# Mutating a nanobody against an NlpC/P60 domain protein

The target, an NlpC/P60 domain-containing protein from Spirosomataceae: MYGQKAYSPRVFVKECKKYIGTPYKFGGNDQRGIDCSGVICNAFSTFDIKIPRVSHQQAETFRTLKKLEKARKGDLVYFKTSGSRINHTGVIVKKKGKRKILFLHASTSGGVRIDDLASDYWKNKFVKVTRPIEYHRSK

The starting nanobody (VHH): QVQLVESGGGLVQAGDSLRLSCAASGRTSSLILVGWFRQAPGKERERVASIIVADDEPDYADSVKGRFTISRDNAKRTLYLQMNTLKPEDTAVYYCAAPDKYQRNYWGQGTQVTVSS

Predicted complex (target, then binder):
Amino acid sequence: MYGQKAYSPRVFVKECKKYIGTPYKFGGNDQRGIDCSGVICNAFSTFDIKIPRVSHQQAETFRTLKKLEKARKGDLVYFKTSGSRINHTGVIVKKKGKRKILFLHASTSGGVRIDDLASDYWKNKFVKVTRPIEYHRSK
Amino acid sequence: QVQLVESGGGLVQAGDSLRLSCAASGRTSSLILVGWFRQAPGKERERVASIIVADDEPDYADSVKGRFTISRDNAKRTLYLQMNTLKPEDTAVYYCAAPDKYQRNYWGQGTQVTVSS
């Protein structure tokens, strides 16, 4: 486990939610504009955890879950929105049952927002889900 | 297809209260999140408070926690922001906003709140 203030998926998600409504900006890192992987990096930095800045490298950083239905709040979701490489990242903010998974991300057209993974648009682009840090108390 | 209309803004003194309303009409069943945002002159728009529609749990920016309360009246399809202990730094145009599940964002026109010292 990393640090004395142990990582908390709940706190991680709360840090990501601070960016809701922020406009999209490729390579952006603040409230003036931010991109999908930047939200994730900034939220991890509050725990002094450094991760790769770009989405496809973030996707290789943490353990991949075998089944999406095992996902929970704080897990990271990855997409291919164009081309052949993972280029988009989000964080699960709510899960109700097996099929209602809401995730937060920086949308190129809508800024930082919450979307439903089951929508036709996002389910067709979904690649995988990872668990950032094993947190045995919240299993 | 969703319209959001804010009201309740105005000029007040530091320490006063105001209650903002956001009336929603149209196809509101597709909304994922409803929230209040504000933009002060020369600053970026920031989230003030929001509710994820599915769990109705509120979330607040640190700068307003304990002073502002977000709430909904589902029968009237109205979102509220109760603003207590107002400070000059709360001066901004306040917007109601709601993303839907079809990649659309709906924004109201804004209501001005001015807090004088």

Numbering runs sequentially along each chain rather than following an antibody scheme. The target site has a hydrophobic patch, I20, L102 and I114, bordered by lysines including K14, K17 and K94. The binder's CDR1, CDR2 and framework cover this area, while CDR3 reaches target R113 and W122. All structures and outcomes here are computed rather than measured, and real binding may differ.

## The CDR loops on the target's strands

Binder I32 rests on target L102, I114 and D115, and binder D55 forms a salt bridge with target K94. Would dropping the I32L, D55L mutant mean missing a better binder?

Prediction: No, binding declines, and the starting design remains the running best. No reliable pose emerges, so neither mutation can be singled out.

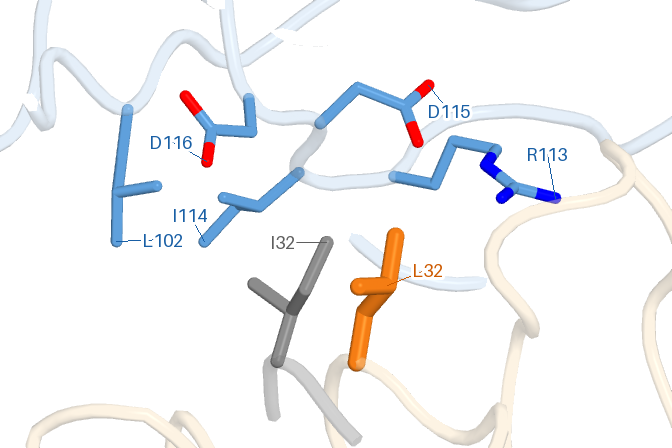
I32L near target L102, I114 and D115, with the old side chain gray, the new one orange and target residues blue. Throughout, dashed lines are the polar contacts of just the one model drawn; some don't hold up in repeat predictions, and the text doesn't count them.

Binder A54 grazes target K96, while binder Q103 lies against target Y121 and W122, hydrogen bonding to the latter. Is binding up, down or flat after A54V and Q103E?

Prediction: Far up, and this becomes the running best. V54 sits against target K96, and E103 hydrogen bonds to target S107, S109 and W122 despite the nearby negative charge of D115. Either the fuller packing or the new polar contacts could be responsible.

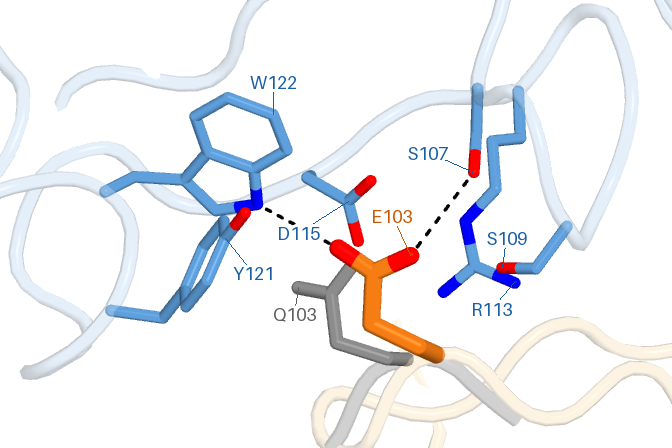
Q103E among target S107, S109, D115 and W122.

Binder R104 makes a backbone hydrogen bond to target R113. Suppose R104D were present: would the binder be poorer?

Prediction: No, about as good, and the running best stands. The bond survives the charge reversal, probably because it does not need the side chain.

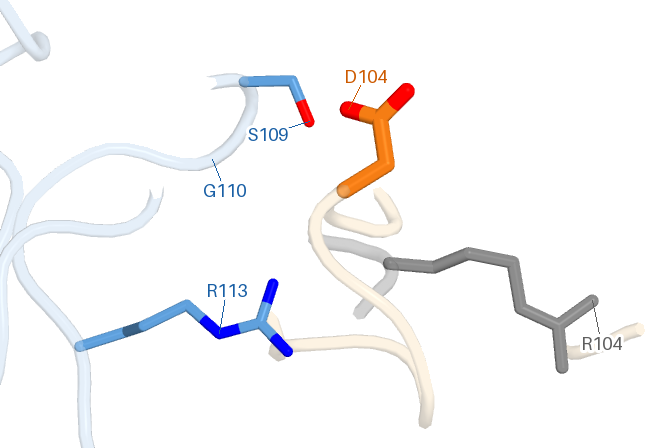
R104D beside target S109, G110 and R113.

Binder I52 touches target K94 and I114, binder P99 grazes target R113, and binder E103 bonds to target S107, S109 and W122. Would skipping the I52Y, P99V, E103F mutant mean missing a better binder?

Prediction: No, binding falls steeply. Crowding or lost hydrogen bonds might be why, but there is no dependable pose to check.

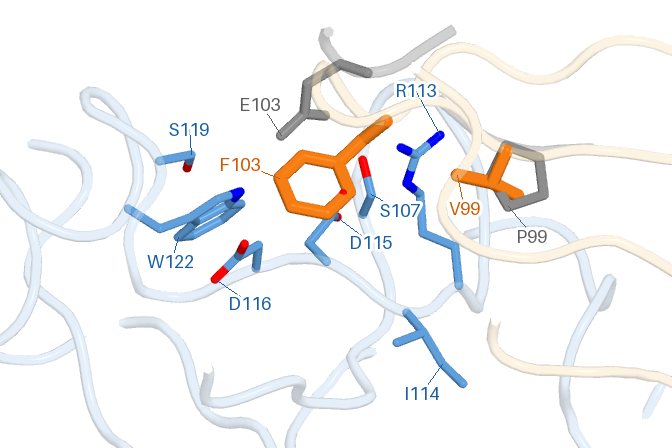
E103F and P99V laid onto the earlier pose, near target S107, R113 and W122.

Binder I52 meets target K94 and I114, binder P58 has no steady partner, and binder R104 bonds through its backbone to target R113. Up, down or flat after I52L, P58T and R104K?

Prediction: Up, and all three join the running best. L52 also reaches target L102, while binder V54 gains target K100 and binder E57 pairs with target K17. Leucine may fit the patch better, though its effect is not isolated.

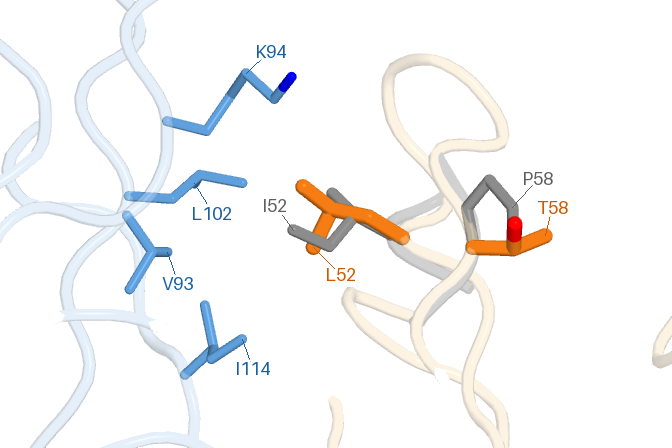
I52L and P58T with target K94, L102 and I114.

Binder L52 covers target K94, L102 and I114, binder E57 pairs with target K17 and K94, and binder N105 hydrogen bonds to target G110 and R113. Would L52I, E57L and N105L together make a poorer binder?

Prediction: Yes, much poorer, with no convincing placement. Leucines at 57 and 105 cannot supply those polar interactions, a plausible cause.

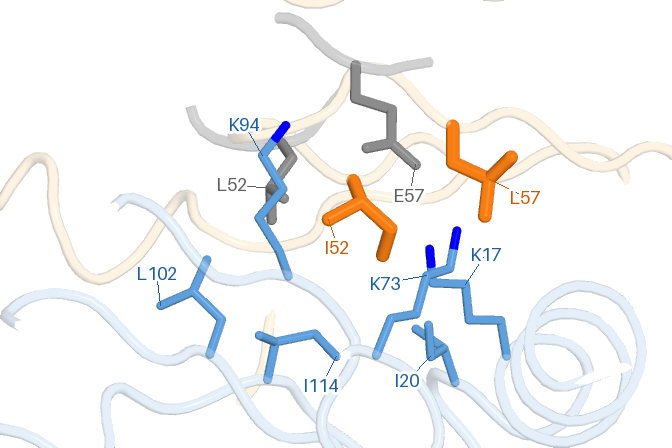
L52I and E57L near target K17, K94, L102 and I114.

## The lysine rim and the surface around target I20

Binder D55 leans on target K94 and forms a salt bridge with it. Would leaving out D55L mean missing a better binder?

Prediction: No, binding drops sharply. L55 still touches the lysine but cannot pair with its charge, and framework contacts with target K17, I20 and R32 are lost. This single mutation suggests that packing cannot replace the carboxylate.

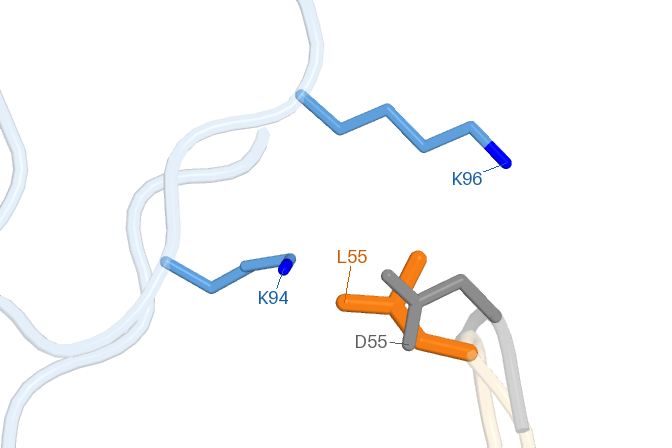
D55L beside target K94 and K96.

Binder L33 touches target I20, binder D55 pairs with target K94, and binder K104 has a backbone bond to target R113. Up, down or flat after L33Y, D55G and K104H?

Prediction: Far down. Y33 adds target I114 and H104 keeps the backbone bond, but G55 scarcely reaches target K94. The missing salt bridge is again a likely contributor.

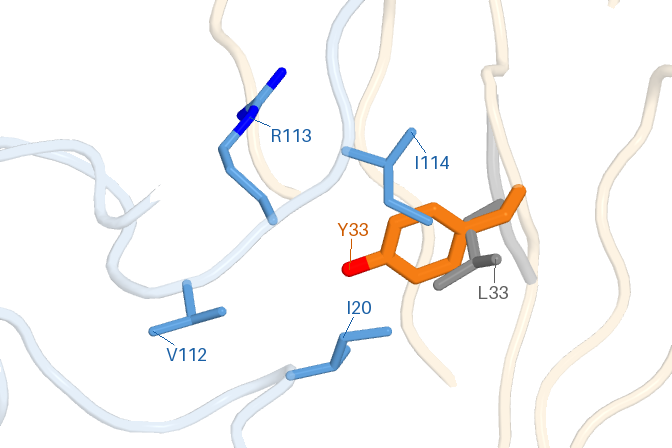
L33Y near target I20, V112 and I114.

Binder P99 rests against target R113. Suppose P99F were present: would binding be poorer?

Prediction: No, far better, making this the running best. F99 keeps that contact and extends to target I20, while binder E57 gains a salt bridge with target K73. The ring probably covers hydrophobic surface that proline leaves exposed.

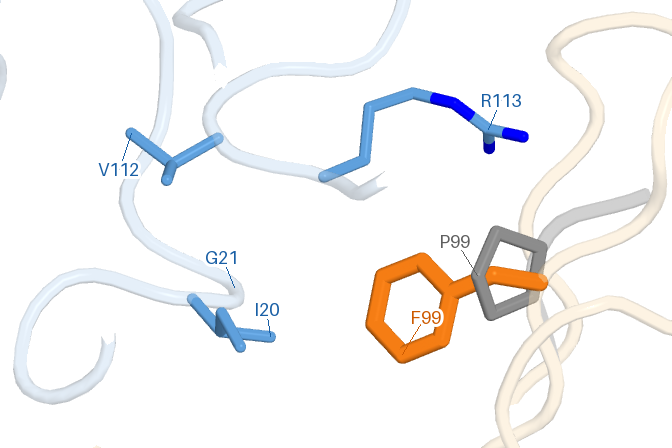
P99F among target I20, G21, V112 and R113.

Binder V54 contacts target K96 and K100, and binder E103 bonds to target S107, S109 and W122. Would discarding the V54I, E103Q mutant mean missing a better binder?

Prediction: No, it binds about the same and is not carried forward. I54 touches the same lysines, while Q103 merely rests on target W122. The glutamate's hydrogen bonds thus seem dispensable, unless I54 compensates.

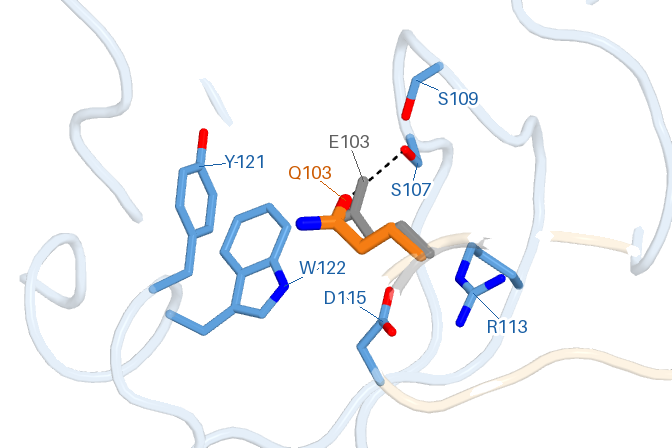
E103Q near target S107, S109, D115 and W122.

Binder D59 forms a salt bridge with target K14, and binder F99 spans target I20 and R113. Up, down or flat after D59Q and F99W?

Prediction: Far down. W99 keeps both partners, but Q59 trades the salt bridge for contact with target K17, and binder R47 and Y60 lose their holds. Lost charge, an oversized ring or both could explain it.

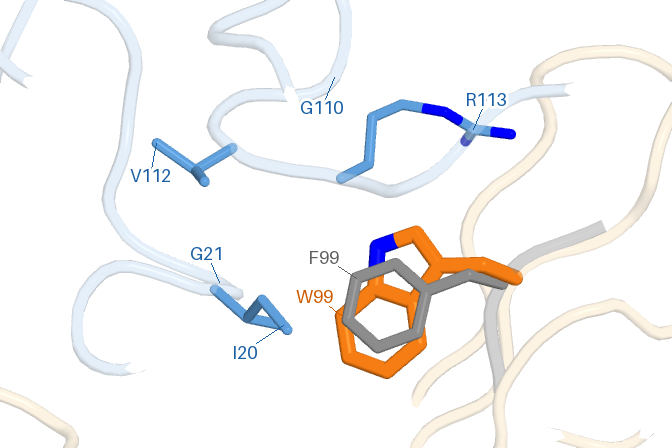
F99W among target I20, G21, V112 and R113.

Binder V54 lies against target K96 and K100, while binder K104 now only brushes target R113. With V54I and K104N, would the binder be poorer?

Prediction: No, about as good, leaving the running best unchanged. I54 keeps both lysines and N104 makes a backbone bond to target R113. Both positions appear to tolerate these swaps.

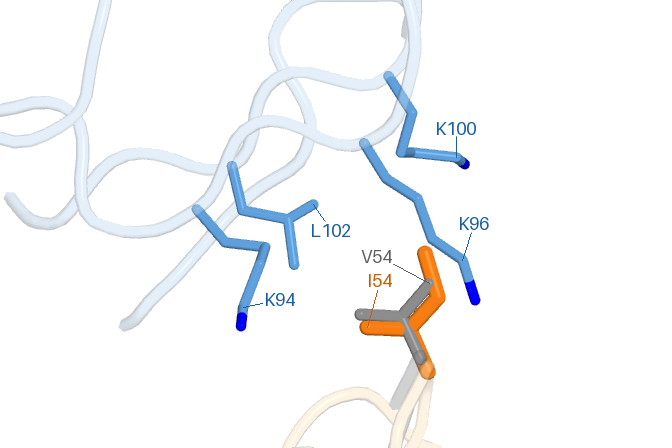
V54I beside target K94, K96 and K100.

Binder I32 touches target I114, and binder D55 pairs with target K94. Would omitting the I32T, D55Y mutant mean missing a better binder?

Prediction: No, binding declines. Y55 spreads over target K94, K96, K100 and L102, while T32 only skims target R113 and I114. The broader contact apparently cannot make up for the lost charge pair and thinner CDR1 packing.

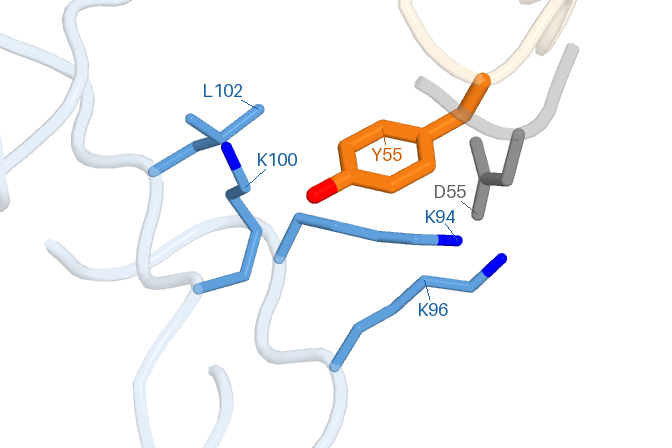
D55Y with target K94, K96, K100 and L102.

## The acidic stretch of CDR2 and the CDR3 loop

Binder E57 pairs with target K17, K73 and K94. Binder D100 bonds through its backbone to target R113, and binder N105 bonds to target G110 and R113. Up, down or flat after E57G, D100T and N105D?

Prediction: Far down. T100 keeps the backbone bond, D105 forms a salt bridge with target R113 but releases G110, and G57 has no stable contact. Losing the lysine pairings probably contributes.

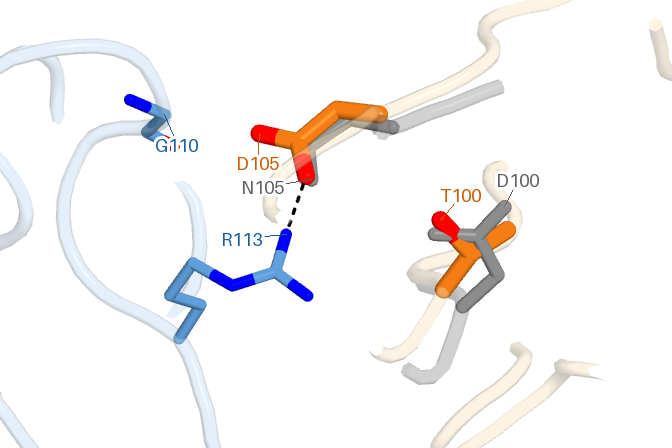
N105D and D100T beside target G110 and R113.

Binder V54 meets target K96 and K100, binder D59 pairs with target K14, and binder F99 covers target I20 and R113. Suppose V54I, D59E and F99V were present: would binding be poorer?

Prediction: Yes, much poorer, and the pose is uncertain. V54I is tolerated in other mutants, so suspicion falls on the missing ring or the longer acid.

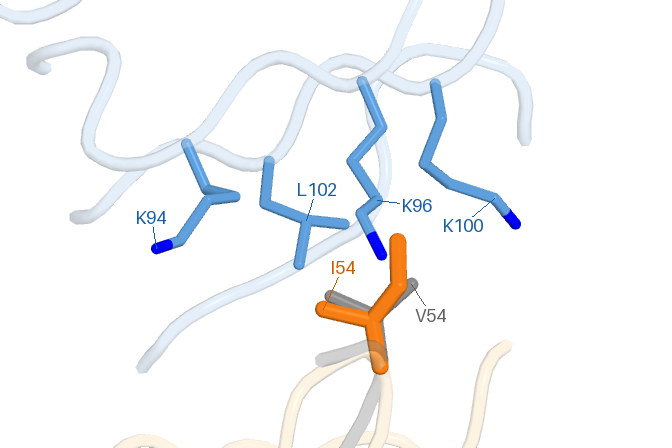
V54I near target K96, K100 and L102.

Binder E57 forms salt bridges with target K17, K73 and K94. Would dropping E57K mean missing a better binder?

Prediction: No, binding weakens. K57 finds no lasting partner, as expected for a positive charge among lysines. Binder D59 picks up target K17, which may soften the loss.

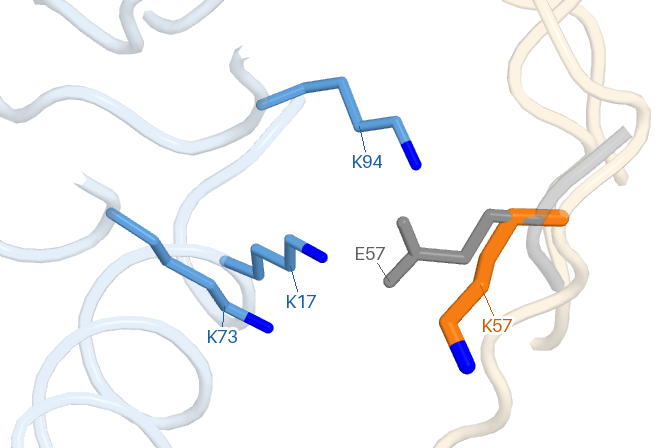
E57K among target K17, K73 and K94.

Binder E57 holds those same lysines, and binder E103 bonds to target S107, S109 and W122. Up, down or flat after E57K with E103Y?

Prediction: Far down, without a trustworthy pose. The fall exceeds that for E57K alone, suggesting that a bulky ring fits poorly at 103.

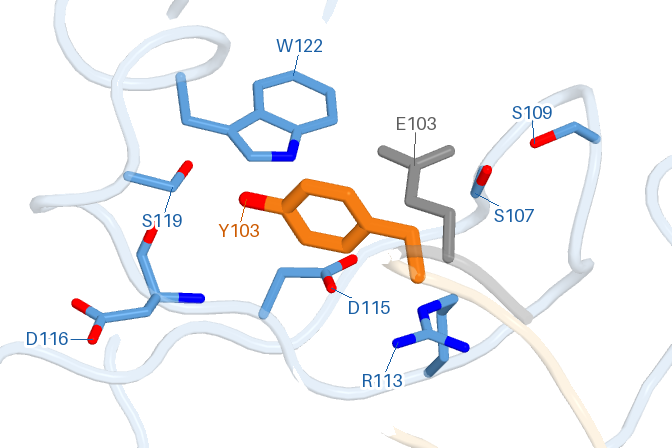
E103Y laid onto the earlier pose, near target S107, S109 and W122.

Binder L52 contacts target K94, L102 and I114, binder F99 contacts target I20 and R113, and binder D100 has a backbone bond to that arginine. Would L52Q, F99L and D100L together make a poorer binder?

Prediction: Yes, much poorer. Weaker hydrophobic packing is a reasonable guess, but no settled pose is available to explain the result.

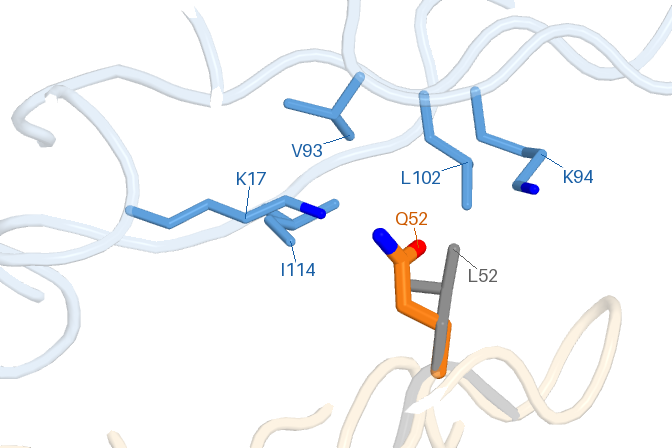
L52Q laid onto the earlier pose, near target K94, L102 and I114.

## The whole interface

The best design overall carries I52L, A54V, P58T, P99F, Q103E and R104K. It has a confidently modelled interface and is predicted to bind far better than the start.

Its sequence: QVQLVESGGGLVQAGDSLRLSCAASGRTSSLILVGWFRQAPGKERERVASILVVDDETDYADSVKGRFTISRDNAKRTLYLQMNTLKPEDTAVYYCAAFDKYEKNYWGQGTQVTVSS

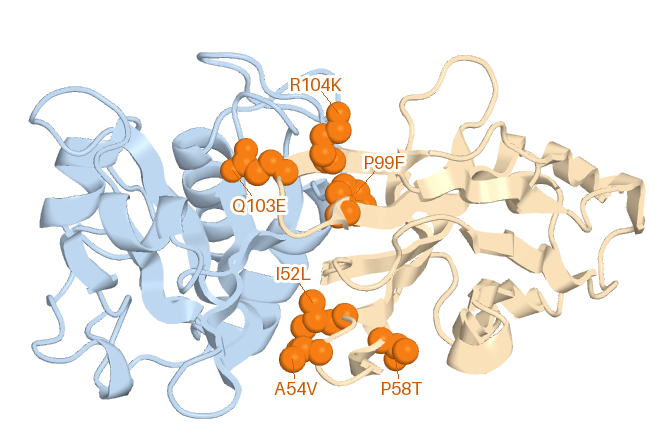
The final complex, with the target pale blue, the binder pale orange and side chains that differ from the start as orange spheres.

What does this target want from a binder? The predictions favor acidic side chains at binder 55 and 57, and probably 59, facing the target's lysines. They also favor phenylalanine at binder 99, across target I20 and R113, the one gain traced to a single mutation. Support is less direct for binder I32 and L52 on the hydrophobic patch, valine or isoleucine at binder 54 against target K96 and K100, and binder N105 beside target G110 and R113.

Binder 103 appears to accept glutamate or glutamine, and 104 tolerates varied side chains. The predictions argue against trading the acid at 55 for hydrophobic bulk or reversing the charge at 57. Aromatic residues at 103 and tryptophan, valine or leucine at 99 also look best avoided, although those appear only alongside other mutations.